A nanobody against a Parabacteroides RelE/ParE family toxin

The target was a type II toxin-antitoxin system RelE/ParE family toxin from Parabacteroides.

Target sequence: METLTVRWNNDASDKFIELAQWFETHMGEKAANKFIEGIMHSIELLTTNPQLGFVEPELSGRSKQYRAIIEHKRYKIIYFVENDAIHIADIWNCLQDNSNSKIK

Starting nanobody, numbered sequentially along the chain: EVQLVESGGGVVQPGGSLRLSCVASRIVFSYIDMAWYRQTPGNQRDWLATITRGGTTNYADSVKGRFTVSRDNAKNTVYLQMNSLRPEDTALYYCRDEFFGYWGQGTLVTVSS

A model of the two together, with the target as the first chain:
């Protein structure tokens, strides 16, 4: 099995779309496209290299082993691996307090 | 919230044609693969066609040569052109977002004389 399936948590997909819309509105279509392409590229890398990210220490002790990969020095893609799938759980801003994350 | 809306279903005679549309309200539409499925009585959803974000298409053998999938990224819309329709094509037709995994509500196609 060389490529894992990607499954998006609804909150994560909503966050991704909101960020893309924010970039389009405030920085233009080119910036939005670059953000979208960057996130999608990182997820593509995870499908063949699920251990590429690091175990997220802020989510230690949760029901899943959450991992993170950093995109553009600014965003963490929060995910876990289960049943031959990459589960995208959230997208965090690296310079923000993530205490309002919905991850349990 | 992700929403997909299919339209264009209806009643048509054997040998006829229909064009289905699926509209997505999403800035990311041009970056995702889309697919068409159908469901007959018996509750199985059968894959029919996929169109990648780059426009590459693939078809199930049962519909090759009769069905054509296309997309218009400016309108966030994917299409299914169905020609040479047969009674066995009668089904509820769904589009699916192959990136996030969301389904539309479906549009009914009935092929009968």
């Amino acid at each position: 099995m060389e490529t894992l399936t990607v499954r998006w948590n609804n909150d994560a997909s909503d966050k991704f779309i909101e960020l893309a819309q924010w970039f389009e509105t405030h920085m233009g279509e080119k910036a939005a496209n670059k953000f979208i392409e960057g996130i999608m590229h990182s997820i593509e890398l995870l499908t063949t290299n699920p251990q590429l990210g690091f175990v997220e220490p802020e989510l230690s002790g949760r029901s899943k082993q959450y991992r993170a990969i950093i995109e553009h020095k600014r965003y963490k893609i929060i995910y876990f691996v289960e049943n031959d799938a990459i589960h995208i759980a959230d997208i965090w801003n690296c310079l923000q307090d993530n205490s309002n994350s919905k991850i349990k | 919230e992700v929403q997909l809306v299919e339209s264009g279903g209806g009643v048509v005679q054997p040998g006829g044609s229909l064009r289905l549309s699926c509209v997505a309200s999403r800035i990311v539409f041009s970056y995702i693969d889309m697919a068409w499925y159908r469901q007959t009585p018996g509750n199985q959803r059968d894959w029919l066609a996929t169109i990648t974000r780059g426009g590459t298409t693939n078809y199930a053998d049962s519909v090759k040569g009769r069905f054509t999938v296309s997309r218009d990224n400016a309108k966030n819309t994917v299409y299914l052109q169905m020609n040479s329709l047969r009674p066995e094509d009668t089904a509820l037709y769904y589009c699916r977002d192959e990136f996030f995994g969301y389904w539309g509500q479906g549009t009914l196609v009935t092929v009968s004389s």

All structures and binding outcomes here were computed, and none was measured.

Step 1 tried I32L+F99W+F100A on the binder. In CDR1, Ile32 had grazed target Met40. In CDR3, Phe99 had rested on target Trp8 and Met40, and Phe100 on Trp8, Ser13, Phe16 and Ile17. The combination was computed to be unfavorable, and no reliable pose emerged. Removing the Phe100 ring may have left a hydrophobic gap, though the swaps were not separated.

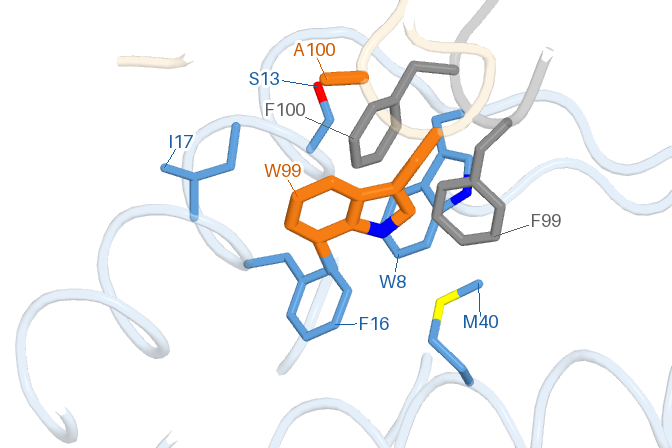
F99W+F100A near target Trp8, Phe16, Ile17 and Met40, with old side chains gray, new ones orange and target residues blue. Dashes in these pictures mark polar contacts in a single prediction; the discussion ignores those that don't recur across predictions.

Step 2 made V28E in CDR1, where the valine had touched target Ile36. The swap was predicted to weaken binding. The binder could not be placed with confidence, plausibly because a carboxylate is costly to bury against a nonpolar surface.

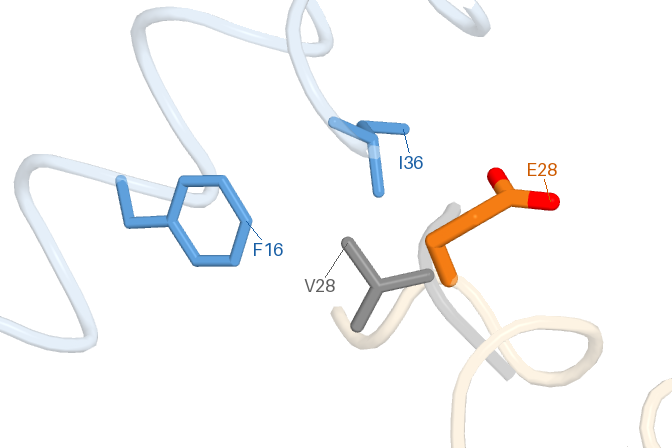
V28E laid onto the earlier pose, beside target Phe16 and Ile36.

Step 3 paired I27A+F100Y. Ile27 in CDR1 had lain along target Ala20, Gln21 and Glu24, and binder Phe100 between the target's Trp8 strand and Phe16 helix. The calculation disfavored the pair and left its pose uncertain. Either lost packing at 27 or a poorly accommodated hydroxyl at 100 could have been responsible.

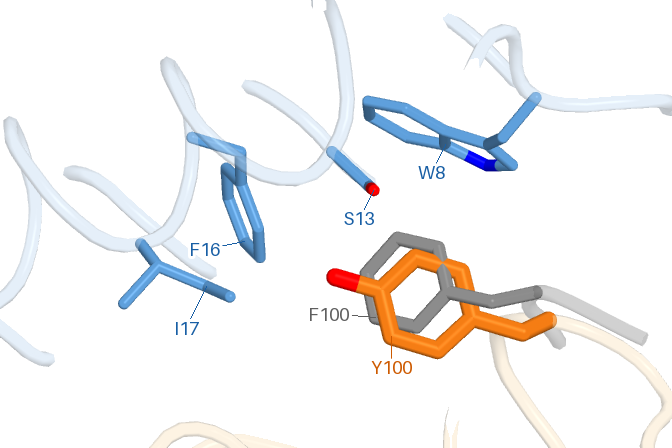
F100Y with target Trp8, Ser13, Phe16 and Ile17.

Step 4 made V28M, replacing the valine that touched target Ile36. The modelled interaction got stronger, and this became the running best. Met28 reached target Phe16 as well as Ile36, while binder Tyr102 gained contact with target Ser13. The longer, flexible nonpolar side chain probably bridged a space that valine could not.

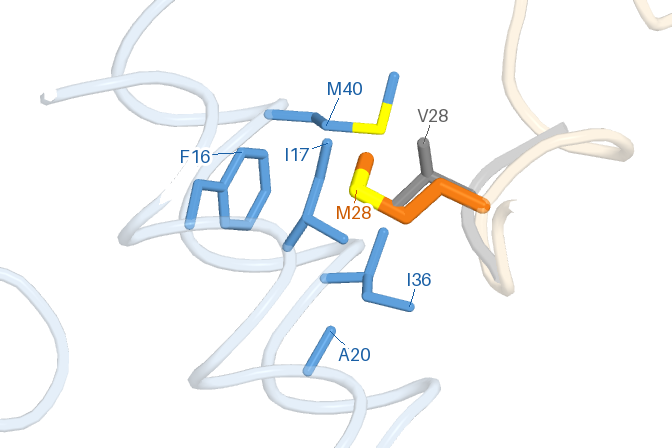
V28M among target Phe16, Ile17, Ala20, Ile36 and Met40.

Step 5 tried T52E in CDR2, where the threonine had made no lasting target contact. Predicted binding was essentially unchanged, and the swap was not kept. Glu52 found no steady partner either, which likely explained the indifference.

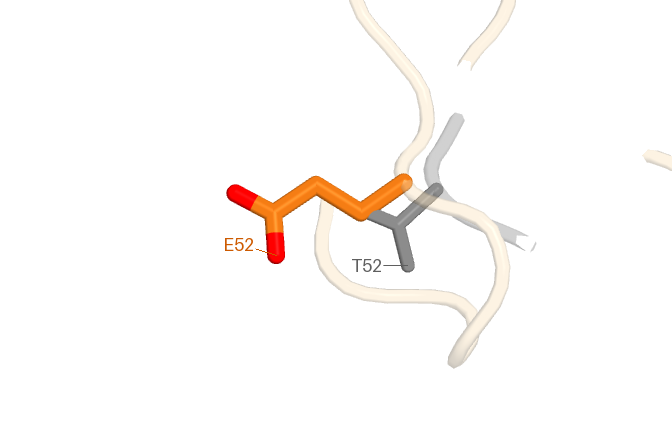
T52E, with no target residue close enough to draw.

Step 6 made F100V, replacing the ring that lay against target Trp8, Ser13, Phe16 and Ile17. By the model, this variant was far less likely to bind, and it had no dependable pose. The lone swap suggested that a short, branched side chain could not fill this hydrophobic site.

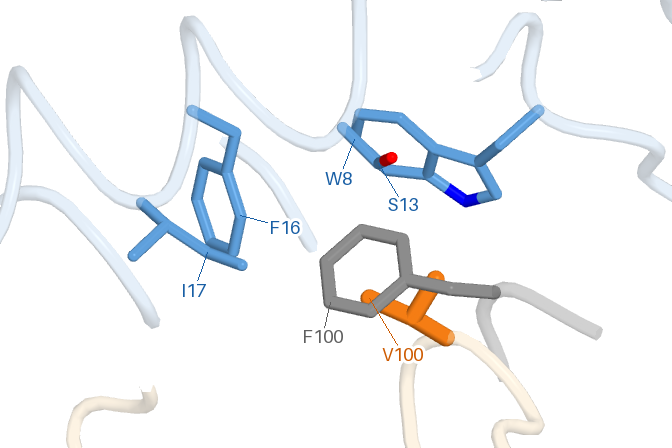
F100V with target Trp8, Ser13, Phe16 and Ile17.

Step 7 combined Y31W+F100Y. Tyr31 in CDR1 had hydrogen-bonded to target Asn33 and Glu37 and leaned on Ile36, Glu37 and Met40, while Phe100 had filled its site beside target Trp8. The pair was computed to be strongly unfavorable. No convincing pose was found. Tryptophan may have been too bulky at 31, and F100Y had now appeared in two disfavored variants, though neither tested it alone.

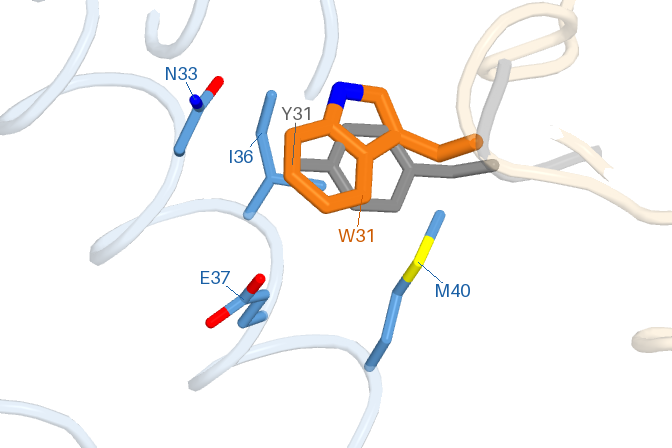
Y31W with target Asn33, Ile36, Glu37 and Met40.

Step 8 tried I27R+F99L+Y102T. Ile27 had touched target Ala20, Gln21 and Glu24, and Phe99 target Trp8 and Met40. Tyr102 in CDR3 had contacted target Asn10 and Ser13 and hydrogen-bonded to Ser13 and Asp14. The set was predicted to weaken binding. With three interface residues changed and no trustworthy pose, the cause stayed open.

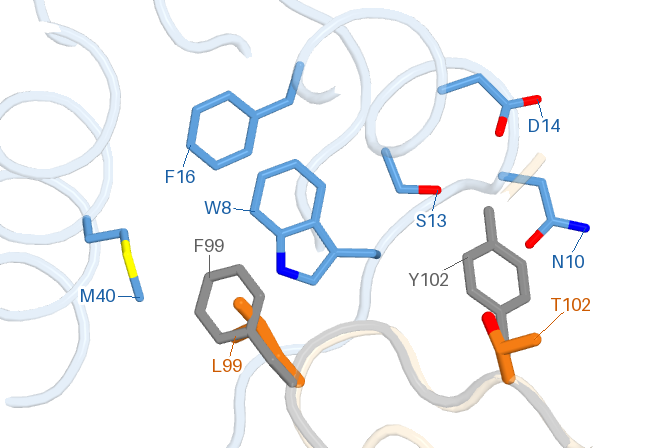
F99L+Y102T laid onto the earlier pose, near target Trp8, Asn10, Ser13, Asp14 and Met40.

Step 9 tried Y31H+I32Q+R53K. Tyr31 had lain on the target helix from Asn33 to Met40, Ile32 now had no steady contact, and Arg53 in CDR2 had brushed target Met40. The calculation favored the set, and all three swaps entered the running best. His31 packed against target Asn33, Ile36, Glu37 and Met40, keeping the hydrogen bond to Asn33 but not the one to Glu37. Gln32 and Lys53 had no stable partners. The smaller polar ring may have fitted the helix better, but its contribution was not isolated.

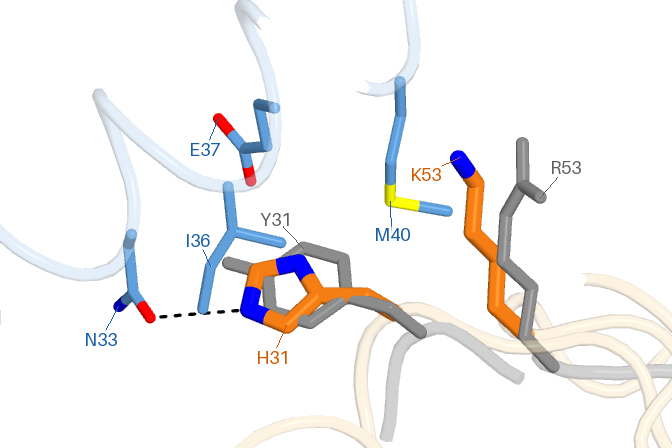
Y31H+R53K with target Asn33, Ile36, Glu37 and Met40.

Step 10 made F100L at the site lined by target Trp8, Ser13, Phe16 and Ile17. The modelled interaction got weaker. Leucine touched the same residues, but binder Phe99 lost target Phe16, and Tyr102 traded its hydrogen bond to target Asn10 for bonding to Asp14. A flat aromatic ring probably filled this site more closely than an aliphatic chain.

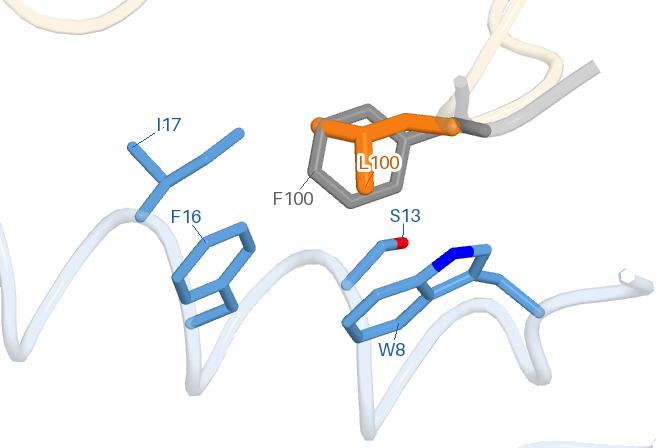
F100L with target Trp8, Ser13, Phe16 and Ile17.

Step 11 paired M28V+G101D. Met28 had touched target Phe16, Ile17 and Ile36, while Gly101 in CDR3 had no steady contact. The pair was strongly disfavored by the calculation. Val28 reached only Ile36, Asp101 found no partner, and Tyr102 stopped packing against target Ser13. This mirrored step 4, although replacing a flexible glycine with a charged residue could have added to the cost.

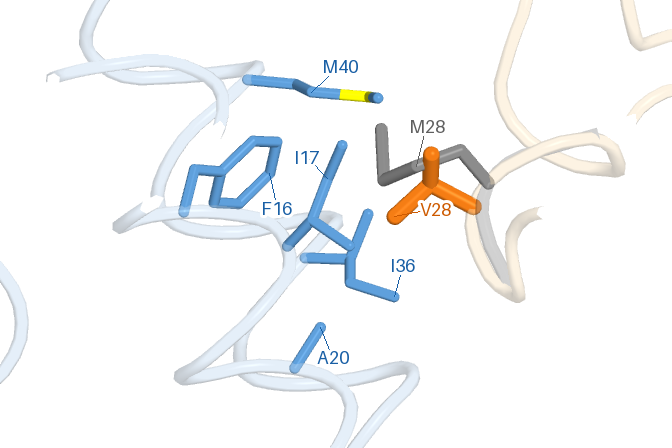
M28V among target Phe16, Ile17, Ala20, Ile36 and Met40.

Step 12 paired Q32L+T52E, at two binder positions without steady target contacts. The swaps were predicted to strengthen binding, and both joined the running best. Leu32 grazed target Met40, and Glu52 still had no partner. Binder Met28 gained target Ala20, while Tyr102 lost its hydrogen bond to target Asn10. Since T52E alone had been neutral in an earlier background, leucine seemed the likelier contributor, perhaps by settling CDR1.

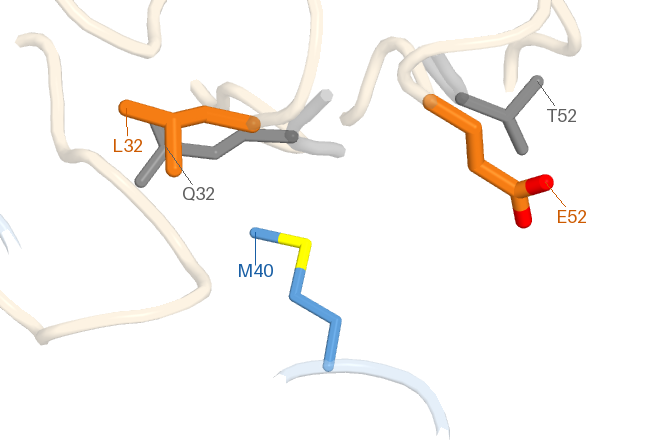
Q32L+T52E with target Met40.

Step 13 made I27Y, where isoleucine had rested on target Ala20 and Gln21. The variant was less likely to bind, by the model. Tyr27 kept those contacts and added packing and a hydrogen bond with target Glu24, and Tyr102 regained its bond to target Asn10. However, binder Arg26 lost its salt bridge to Glu24, which may have been worth more than the additions.

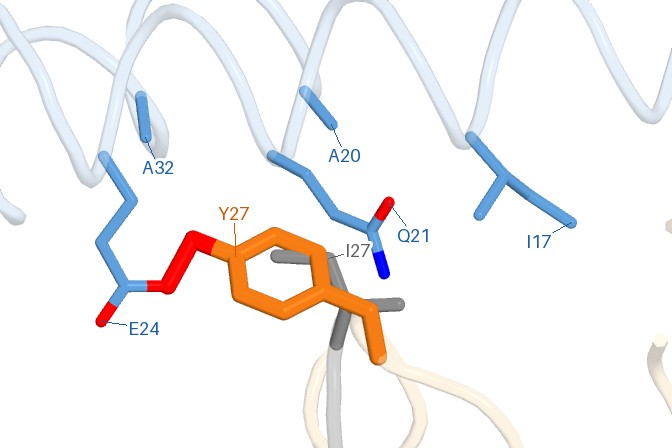
I27Y near target Ala20, Gln21 and Glu24.

Step 14 tried M28F+S30R. Met28 had touched target Phe16, Ile17, Ala20 and Ile36, while Ser30 in CDR1 had no regular partner. This pair was computed to be unfavorable. Phe28 added target Met40 and Arg30 formed a salt bridge with target Glu29, but Ile27 exchanged target Gln21 for Ile36, and Phe99 lost target Phe16. The rigid ring or the new charge pair may have pulled neighboring residues out of place.

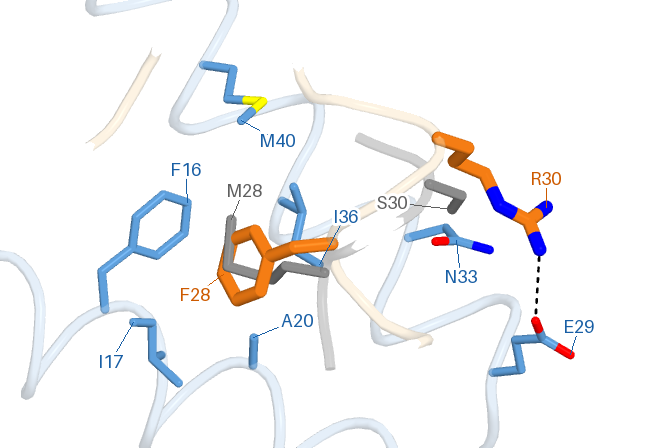
M28F+S30R near target Phe16, Ile17, Ala20, Glu29, Ile36 and Met40.

Step 15 made I27V, shortening the side chain on target Ala20 and Gln21. The modelled interaction stayed about level, and the running best kept isoleucine. Val27 held both contacts and added target Ile17, while Phe99 lost a backbone hydrogen bond to target Trp8. Either branched nonpolar residue seemed adequate here.

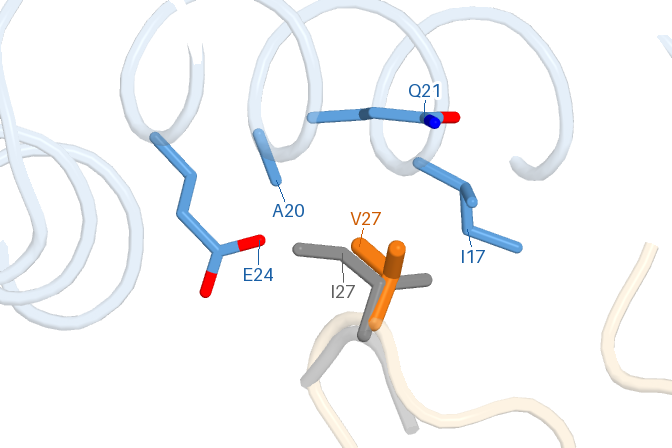
I27V with target Ile17, Ala20, Gln21 and Glu24.

Step 16 combined R26Q+K53L. Arg26 in CDR1 had formed the salt bridge with target Glu24, and Lys53 had brushed target Met40. The pair was predicted to weaken binding greatly. Gln26 only skimmed target Ile17 and Gln21, and Leu53 had no steady contact. Binder Ile27 shifted from target Gln21 to Glu29, Met28 lost target Ile17, and Phe99 lost its backbone bond to target Trp8. Losing the charge pair may have let CDR1 slip, though K53L could not be excluded.

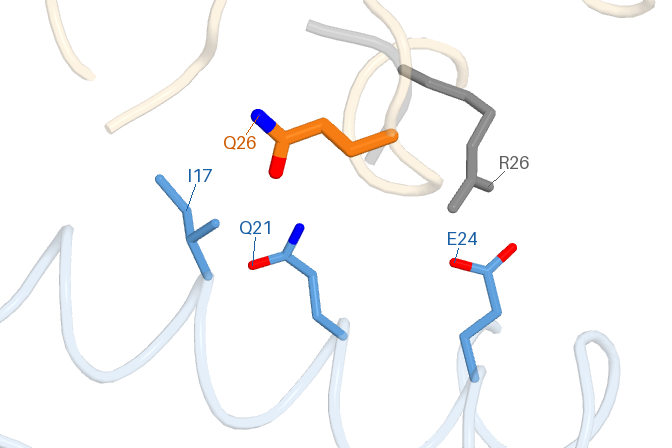
R26Q with target Ile17, Gln21 and Glu24.

Step 17 tried R26I+L32F, replacing the arginine paired with target Glu24 and the leucine that grazed target Met40. The modelled interaction got much weaker. Ile26 settled on target Ile17 and Phe32 on Met40. The added nonpolar contact apparently did not make up for the salt bridge, although extra bulk at 32 might also have hurt.

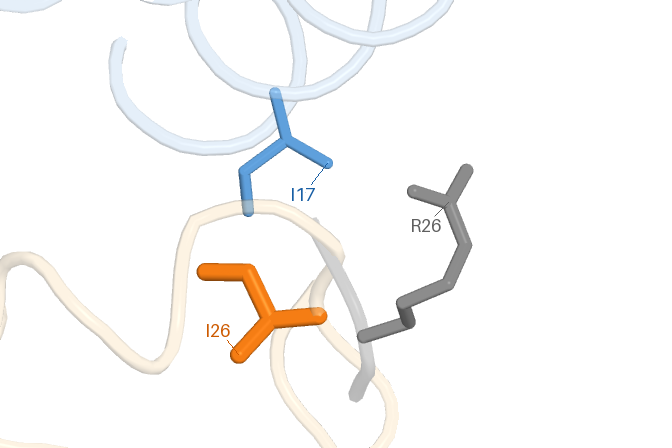
R26I beside target Ile17, with the old binder laid onto the new pose.

Step 18 tried M28L+H31Q+L32W. Met28 had touched target Phe16, Ile17, Ala20 and Ile36, His31 had bonded to target Asn33 and lain along its helix, and Leu32 had grazed target Met40. The calculation strongly disfavored the set and gave no reliable pose. Shorter reach at 28, loss of the ring at 31 and crowding at 32 were all possible causes.

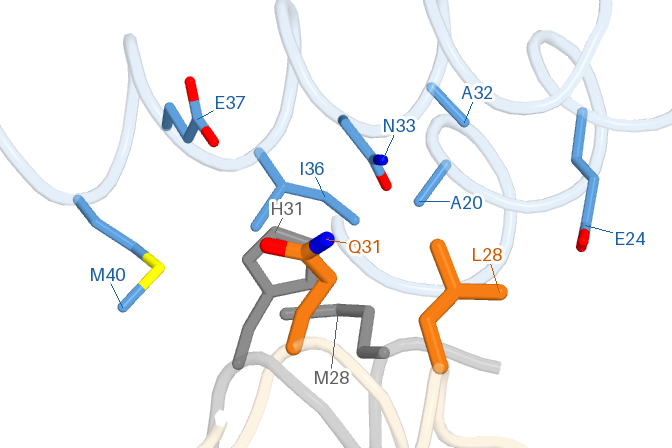
M28L+H31Q near target Ala20, Asn33, Ile36, Glu37 and Met40.

The overall best was the design from step 12, which differed from the start by V28M+Y31H+I32L+T52E+R53K. By the model it was far more likely to bind than the starting nanobody, with moderate confidence in its interface.

Final sequence: EVQLVESGGGVVQPGGSLRLSCVASRIMFSHLDMAWYRQTPGNQRDWLATIEKGGTTNYADSVKGRFTVSRDNAKNTVYLQMNSLRPEDTALYYCRDEFFGYWGQGTLVTVSS

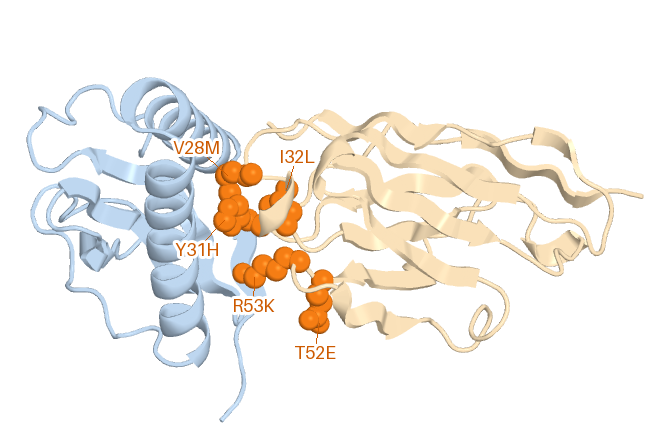
The whole final complex, with the target pale blue, the binder pale orange and the side chains that differ from the start as orange spheres.

On this target, the predictions favored a binder that covered the nonpolar surface of Trp8, Phe16, Ile17, Ala20, Ile36 and Met40 with CDR1 and CDR3. They preferred phenylalanine at binder position 100, flexible methionine at 28, and isoleucine or valine at 27. Binder Phe99, never changed alone, supplied further packing and a backbone hydrogen bond to target Trp8. Around this core, the favored design placed a positive Arg26 against target Glu24, the compact polar ring of His31 against target Asn33, and a hydrogen-bonding Tyr102 against target Ser13 and Asp14. Support for those three, and for leucine at 32, came only from combined swaps.

The predictions argued against smaller side chains at 100, a negative charge at 28 and tyrosine at 27. They also disfavored combinations that removed Arg26 or put large aromatic rings at 28 or 32. Added contacts did not improve predicted binding when they came at the expense of the Glu24 salt bridge or the packing of the core.